# Tuning a nanobody against an Acidobacteriota carrier domain

The surface this nanobody covers is mostly helical, with hydrophobic valine and isoleucine side chains lying among acidic aspartates and glutamates. It belongs to a carrier domain-containing protein from an Acidobacteriota bacterium.

Target sequence: MSSIEMVEDIKRLIIELKPEVAGKVNDEARLQSEIGLTSVEIIDLVIAAEDEFEIEIPDDDTGELMDATVLDLALRVKSLISV

Starting nanobody: QVQLVESGGGLVQAGDSLTLSCAASGRTSSIYVMGWFRQHPGKEREFVASIHLRSRKAYYADSVKGRFTISRDDVKNMVYLQMNSLKPEDTAVYYCAASESKYLFLSESQVDYWGQGTQVTVSS

In silico complex, binder last:
Amino acid sequence: MSSIEMVEDIKRLIIELKPEVAGKVNDEARLQSEIGLTSVEIIDLVIAAEDEFEIEIPDDDTGELMDATVLDLALRVKSLISV
Amino acid sequence: QVQLVESGGGLVQAGDSLTLSCAASGRTSSIYVMGWFRQHPGKEREFVASIHLRSRKAYYADSVKGRFTISRDDVKNMVYLQMNSLKPEDTAVYYCAASESKYLFLSESQVDYWGQGTQVTVSS
């Protein structure tokens, strides 16, 4: 799976979780400070990604991802699949 | 079609610890999130903690963060709330809650099944 495909999948998950932020979602947007996801919504996004890609995202990574960009999350998810 | 039974409530002193348990039975395969709410005398129920059963990721109200820990048992369909450093303001009826929603965010309206409640009283 390419990085481009993963980014589009992450965007889809964000919009499914919180449709009202769709206009703010882009590769470089920060999850919390720019898109406006709350901490619990970001945890739910991580859970959705774990379910979608059949991976486990460690709690330490979840904390680091709290105000990461969409691209940062996509790259982290992709790295957990390829191993 | 899901039944929730709480246990472990009681009277303790400020600073004590207490563990609440919730047993889920019935058609539990549709339950993705379990949690705890509490109701202070004369107040509405308020969220305490939730856990996503598959991932075990948890979320806490600010008032209990760092003091309470929610966890689950792999084998017995049990969810636990470990309550440390209890304060008189933690006195409430604690309700186990379960949801068929996949999201860890658990508002009262998202709860599909409630337990009967267990009293926790923290004396000063």

Residues are numbered sequentially along each chain, not by an antibody scheme. The nanobody's CDR2 loop sits around the target's Ile47, Glu50 and Asp51, while CDR3 lies over Val40, Ile43 and Asp44. All structures and binding changes here are computational predictions, not observations. Each mutant is compared with the parent sequence, meaning the best design so far.

## S55D

Ser55 in CDR2 only grazes the target's Ile47 and Glu50. What does an aspartate do here?

Result: Predicted affinity decreases, and the mutant cannot be placed reliably on the target. The added negative charge probably repels Glu50.

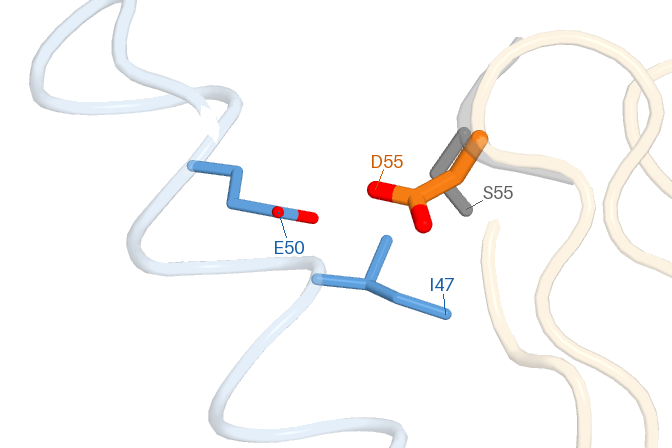
S55D beside the target's Ile47 and Glu50, with the old side chain gray, the new one orange and target residues blue. Throughout, dashed lines are the polar contacts of just the one model drawn; the text counts only contacts that most of the models share.

## S55H and Y103R

Ser55 makes little contact, while Tyr103 in CDR3 rests against the target's Leu17 and Asp44. What if they become histidine and arginine?

Result: The modelled interaction gets stronger, and this mutant becomes the parent sequence. His55 lies against the target's Ile47, Glu50 and Asp51 and hydrogen-bonds to Glu50. Arg103 touches Leu17 and hydrogen-bonds to its backbone. Both a larger polar ring and a positive charge plausibly suit this acidic surface, but their contributions cannot be separated here.

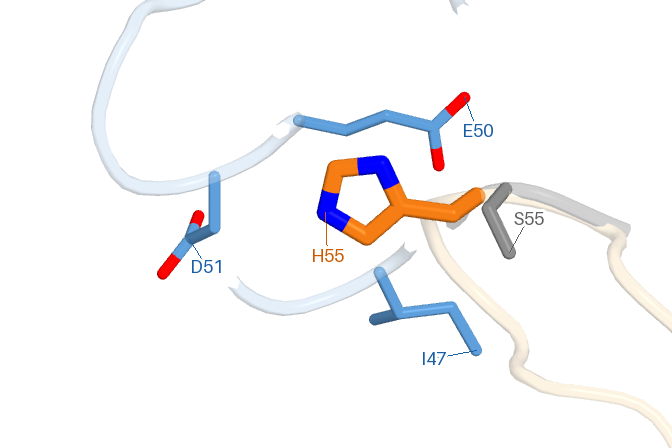
S55H with the target's Ile47, Glu50 and Asp51.

## R54Y and K57S

The binder's Arg54 forms a salt bridge with the target's Asp51. Its Lys57 pairs with Glu50 and Asp59, touches Ile43 and Ile47, and hydrogen-bonds to the target backbone at Ile57. Can tyrosine and serine stand in?

Result: The pair is predicted to be very damaging, and no dependable binding geometry emerges. Removing positive charges that face acidic residues is the likely cause.

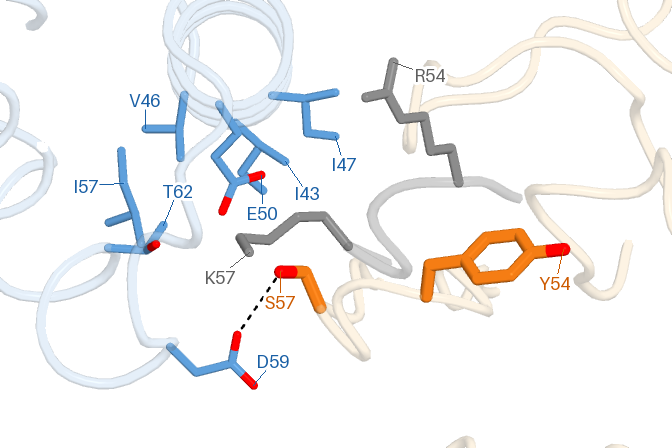
R54Y and K57S, with target residues including Ile47, Glu50 and Asp59.

## H55S and R103K

The binder's His55 hydrogen-bonds to the target's Glu50, and its Arg103 to the backbone of Leu17. How do serine and lysine compare?

Result: Predicted affinity decreases sharply, leaving the nanobody's position uncertain. Lysine preserves the charge, so the loss may reflect the missing histidine ring, arginine's particular hydrogen bonding, or both.

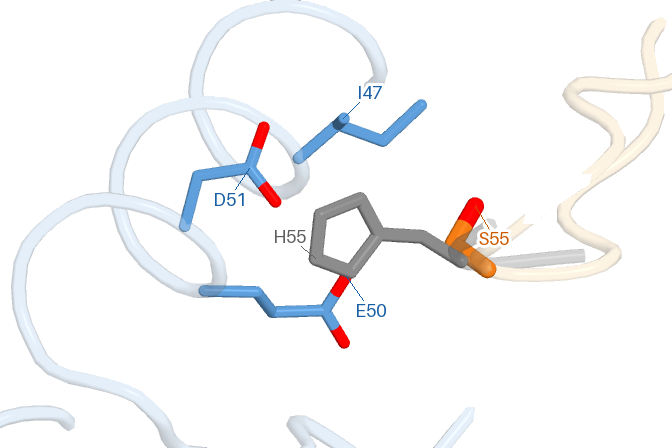
H55S with the target's Ile47, Glu50 and Asp51.

## R54K

Arg54 in CDR2 pairs with the target's Asp51. Does it matter if lysine supplies the charge instead?

Result: The predicted effect is positive, and Lys54 joins the parent sequence. The salt bridge to Asp51 persists, so the contacts alone do not explain the gain.

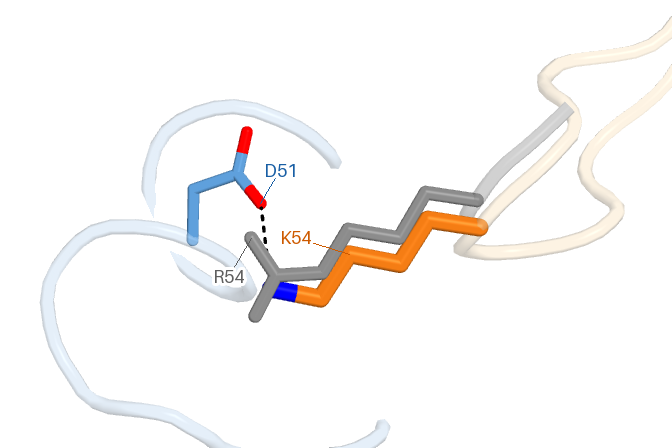
R54K with the target's Asp51.

## L104A

Leu104 in CDR3 leans on the target's Ile43, and its backbone hydrogen-bonds to Asp44. What happens when it is trimmed to alanine?

Result: This mutant is far inferior by the score and has no convincing bound arrangement. Alanine probably leaves the hydrophobic face of the helix poorly covered.

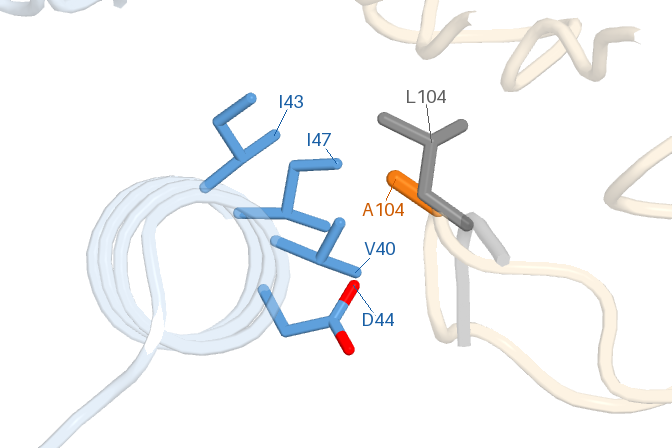
L104A with the target's Val40, Ile43, Asp44 and Ile47.

## K57M

The binder's Lys57 lies along the target's Ile43 and Ile47, with its charged tip reaching Glu50 and Asp59. Can methionine, similarly long but neutral, do the job?

Result: The modelled interaction gets much weaker, with no trustworthy structure for the complex. This suggests that hydrophobic contact cannot replace the salt bridges and hydrogen bonding of lysine's tip.

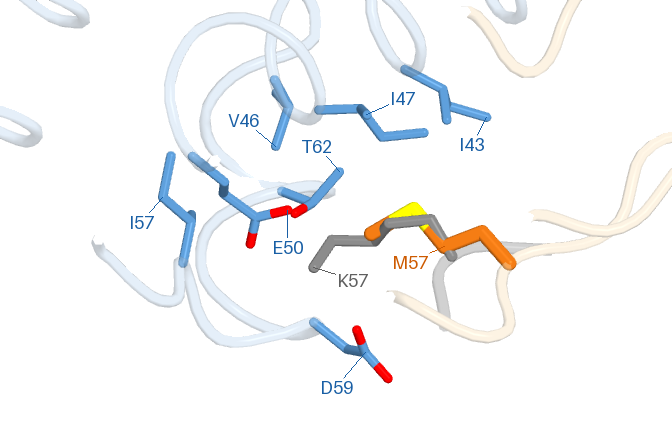
K57M, with target residues including Ile43, Ile47, Glu50 and Asp59.

## M34T and H55S

Met34 in CDR1 has no consistent contact with the target, whereas His55 in CDR2 now hydrogen-bonds to the target's Glu50 and Asp51. What do threonine and serine bring?

Result: Together, their predicted effect is negative. Thr34 makes no steady contact, and Ser55 merely brushes Ile47 and Glu50. The binder's Lys57 gains contact with Val46 and its Lys102 pairs with Asp51, apparently without making up the difference. Losing histidine is a plausible cause, though Thr34 could also affect the nanobody's fold.

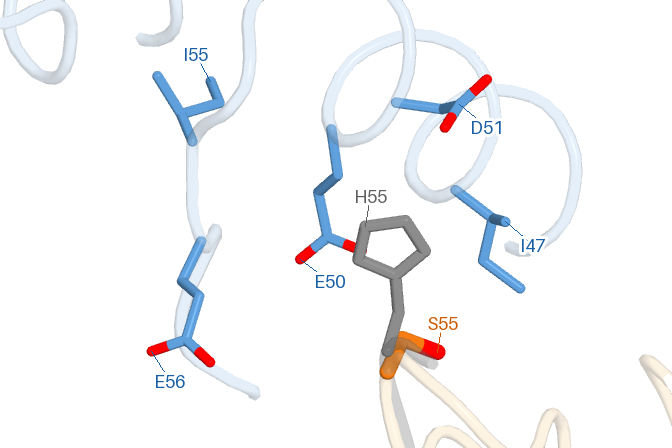
H55S, with target residues including Ile47, Glu50 and Asp51.

## Y59E

Tyr59 in CDR2 sits against the target's Val40. How does glutamate fare in its place?

Result: Predicted affinity decreases steeply, and the binding mode becomes unclear. A carboxylate is probably a poor partner for valine, especially on an already acidic surface.

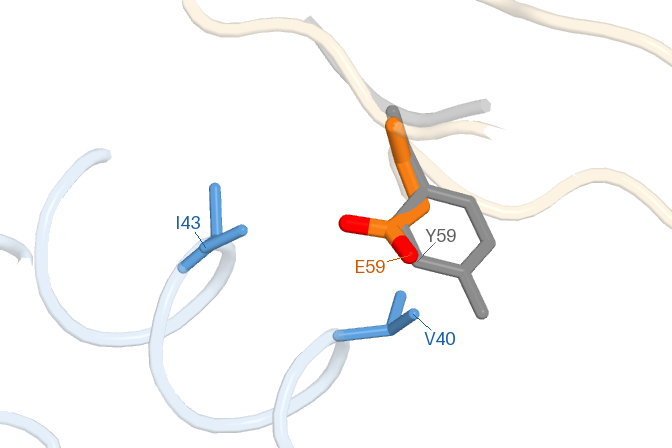
Y59E with the target's Val40 and Ile43.

## H55N

The binder's His55 covers the target's Ile47, Glu50 and Asp51, hydrogen-bonding to the acids. Is asparagine, another hydrogen-bond donor, equivalent?

Result: Asparagine is inferior by the score. It keeps the hydrogen bonds and the Ile47 contact, and the binder's Lys57 picks up Val46, but close packing against Glu50 and Asp51 disappears. Histidine seems to contribute shape as well as polarity.

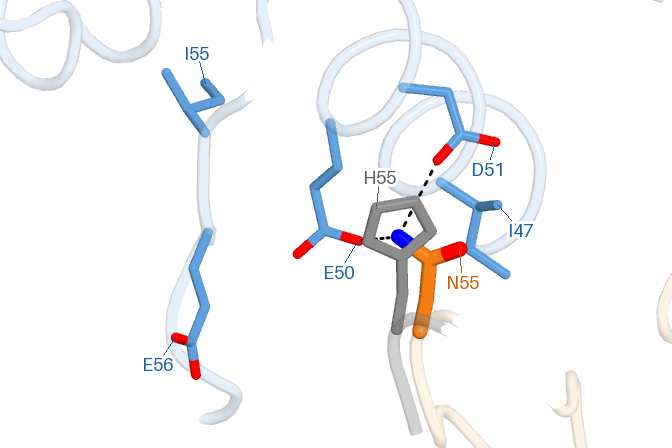
H55N, with target residues including Ile47, Glu50 and Asp51.

## L106T

Leu106 in CDR3 makes no lasting contact with the target. Does a switch to threonine make a difference?

Result: Predicted affinity increases greatly, and Thr106 is carried forward. It settles against the target's Val40, which the binder's Phe105 no longer touches. The binder's Tyr59 extends its contact to Ser39 and Ile43, and its Lys102 forms a salt bridge with Asp51. The smaller, branched residue may let the loops seat differently across the helix.

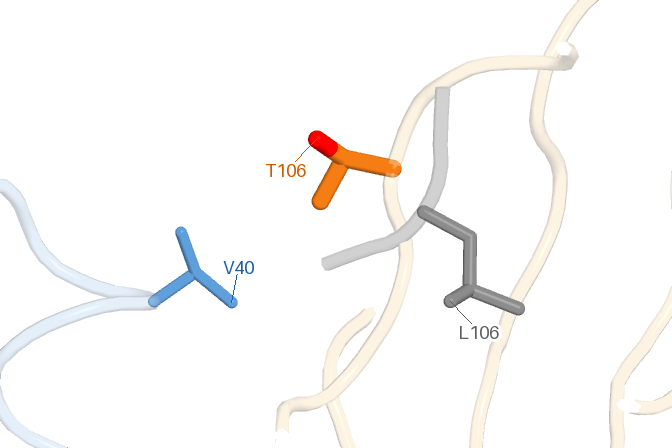
L106T beside the target's Val40, with the old binder laid onto the new pose.

## Y59F and T106L

The binder's Tyr59 now spans the target's Ser39, Val40 and Ile43, and its Thr106 meets Val40. What if the tyrosine loses its hydroxyl and leucine returns?

Result: The predicted effect is strongly negative. Phe59 touches only Val40, and Leu106 gives up its contact as Phe105 moves back in. The binder's Lys102 and Arg103 lose their salt bridges to Asp51 and Asp44, and its Leu104 leaves Val40. Much of this reverses the changes seen with L106T, so the hydroxyl's own role remains unclear.

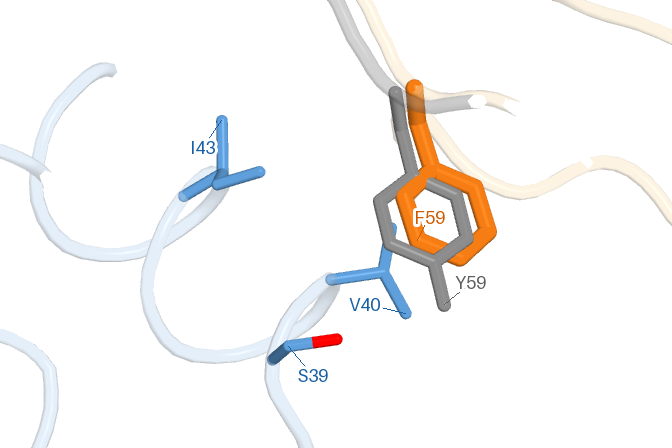
Y59F with the target's Ser39, Val40 and Ile43.

## A58G and Y59G

In CDR2, Ala58 skims the target's Ile43, while Tyr59 covers Ser39, Val40 and Ile43. What happens when both become glycine?

Result: The modelled interaction gets weaker. Gly58 still skims Ile43, and Gly59 hardly reaches Val40. Elsewhere in the binder, Lys57 and Leu104 gain some packing, but Lys102 loses its salt bridge and Arg103 its packing against Asp44. The missing ring, a more flexible backbone, or both could be responsible.

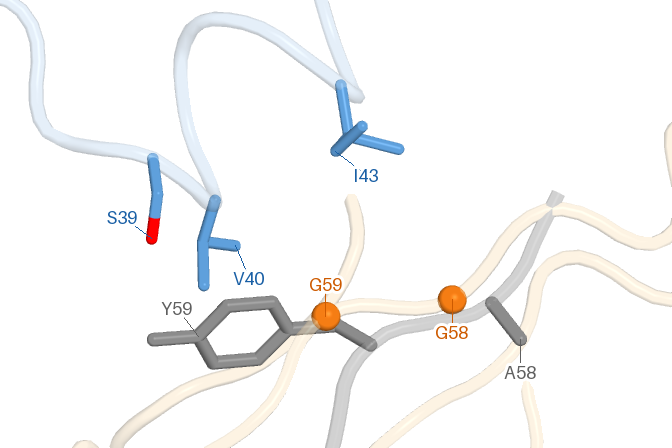
A58G and Y59G with the target's Ser39, Val40 and Ile43.

## L104Y

The binder's Leu104 nestles among the target's Val40, Ile43 and Ile47, with its backbone hydrogen-bonded to Asp44. How does the larger tyrosine compare?

Result: The mutation is predicted to be highly damaging. Tyr104 keeps the same partners, so the contacts offer no explanation. A flat ring with a polar tip may simply fit less comfortably than leucine.

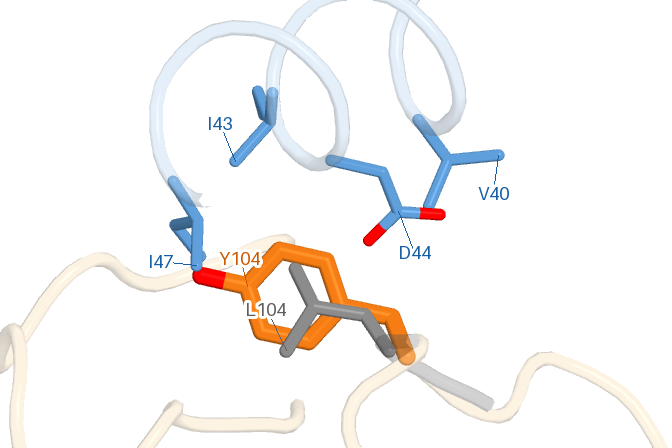
L104Y with the target's Val40, Ile43, Asp44 and Ile47.

## K57Y

The binder's Lys57 touches the target's Ile47, pairs with Glu50 and Asp59, and hydrogen-bonds to the target backbone at Ile57. What does tyrosine, with a ring and a hydroxyl, offer?

Result: Predicted affinity decreases by a wide margin. Tyr57 contacts Ile43, Val46, Ile47 and Glu50 and hydrogen-bonds to Glu50, while the binder's Arg56 engages the target's Glu56 and Ile57 backbone. However, the salt bridges from binder positions 54 and 57 vanish, and Tyr59 and Leu104 lose some packing. As with methionine, the missing charge probably matters most.

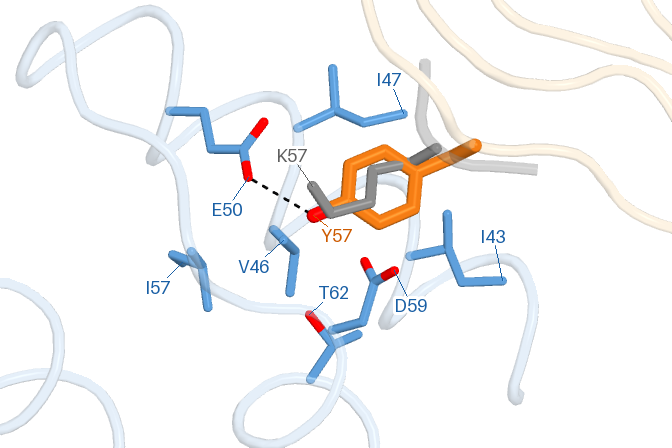
K57Y, with target residues including Ile43, Val46, Ile47, Glu50 and Asp59.

## H52M

His52 in CDR2 rests on the target's Ile47. How does the more hydrophobic methionine suit this spot?

Result: The predicted effect is negative, so histidine stays. Met52 still touches Ile47, but the binder loses the His55 hydrogen bond to Glu50, the Lys102 salt bridge to Asp51 and the Leu104 contact with Ile47. His52 may help position the surrounding side chains.

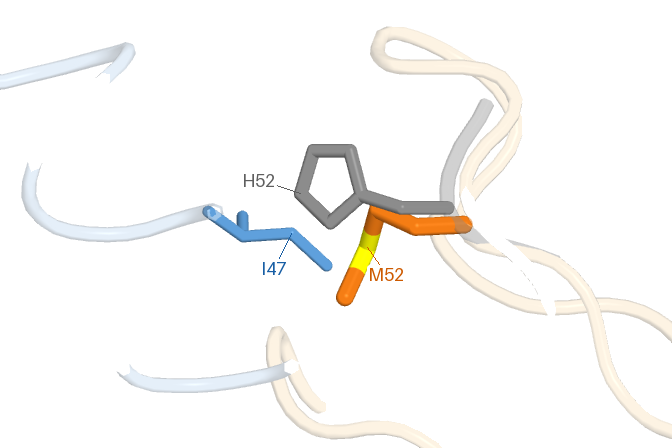
H52M with the target's Ile47.

## The resulting design

The best design overall carries R54K, S55H, Y103R and L106T. Its predicted binding is far stronger than the starting nanobody's, and its interface is modelled with confidence.

Final sequence: QVQLVESGGGLVQAGDSLTLSCAASGRTSSIYVMGWFRQHPGKEREFVASIHLKHRKAYYADSVKGRFTISRDDVKNMVYLQMNSLKPEDTAVYYCAASESKRLFTSESQVDYWGQGTQVTVSS

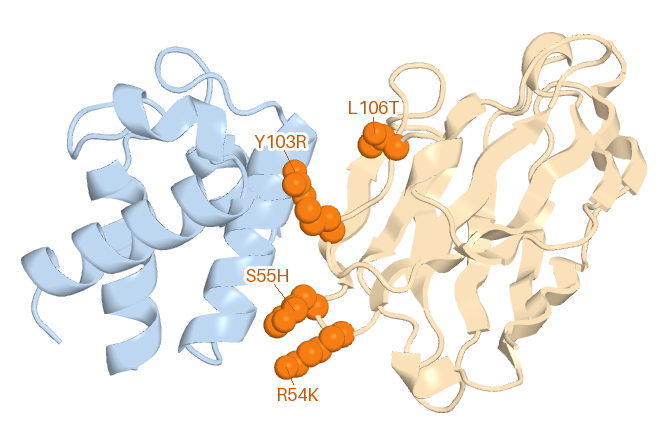
The whole final complex, with the target pale blue, the binder pale orange and side chains that differ from the start as orange spheres.

## What this target wants from a binder

The predictions favor positive charges facing the target's acids: the binder's Lys57 at Glu50 and Asp59, Lys54 and Lys102 at Asp51, and Arg103 at Asp44. The case for charge is clearest at position 57, where neutral replacements fare badly. Lysine is preferred to arginine at 54, while Arg103 is never tested alone. At 55, histidine is favored, apparently because it both packs and hydrogen-bonds.

Over the target's hydrophobic Val40, Ile43 and Ile47, the predictions favor particular shapes in the binder: histidine at 52, tyrosine at 59, a medium-sized aliphatic leucine at 104 and a compact threonine at 106. More hydrophobicity is not automatically helpful, as methionine at 52 and leucine at 106 show.

The changes to avoid, by these predictions, are acidic residues at binder positions 55 and 59, loss of the charge at 57, smaller side chains at 55, and either shrinking Leu104 to alanine or enlarging it to tyrosine.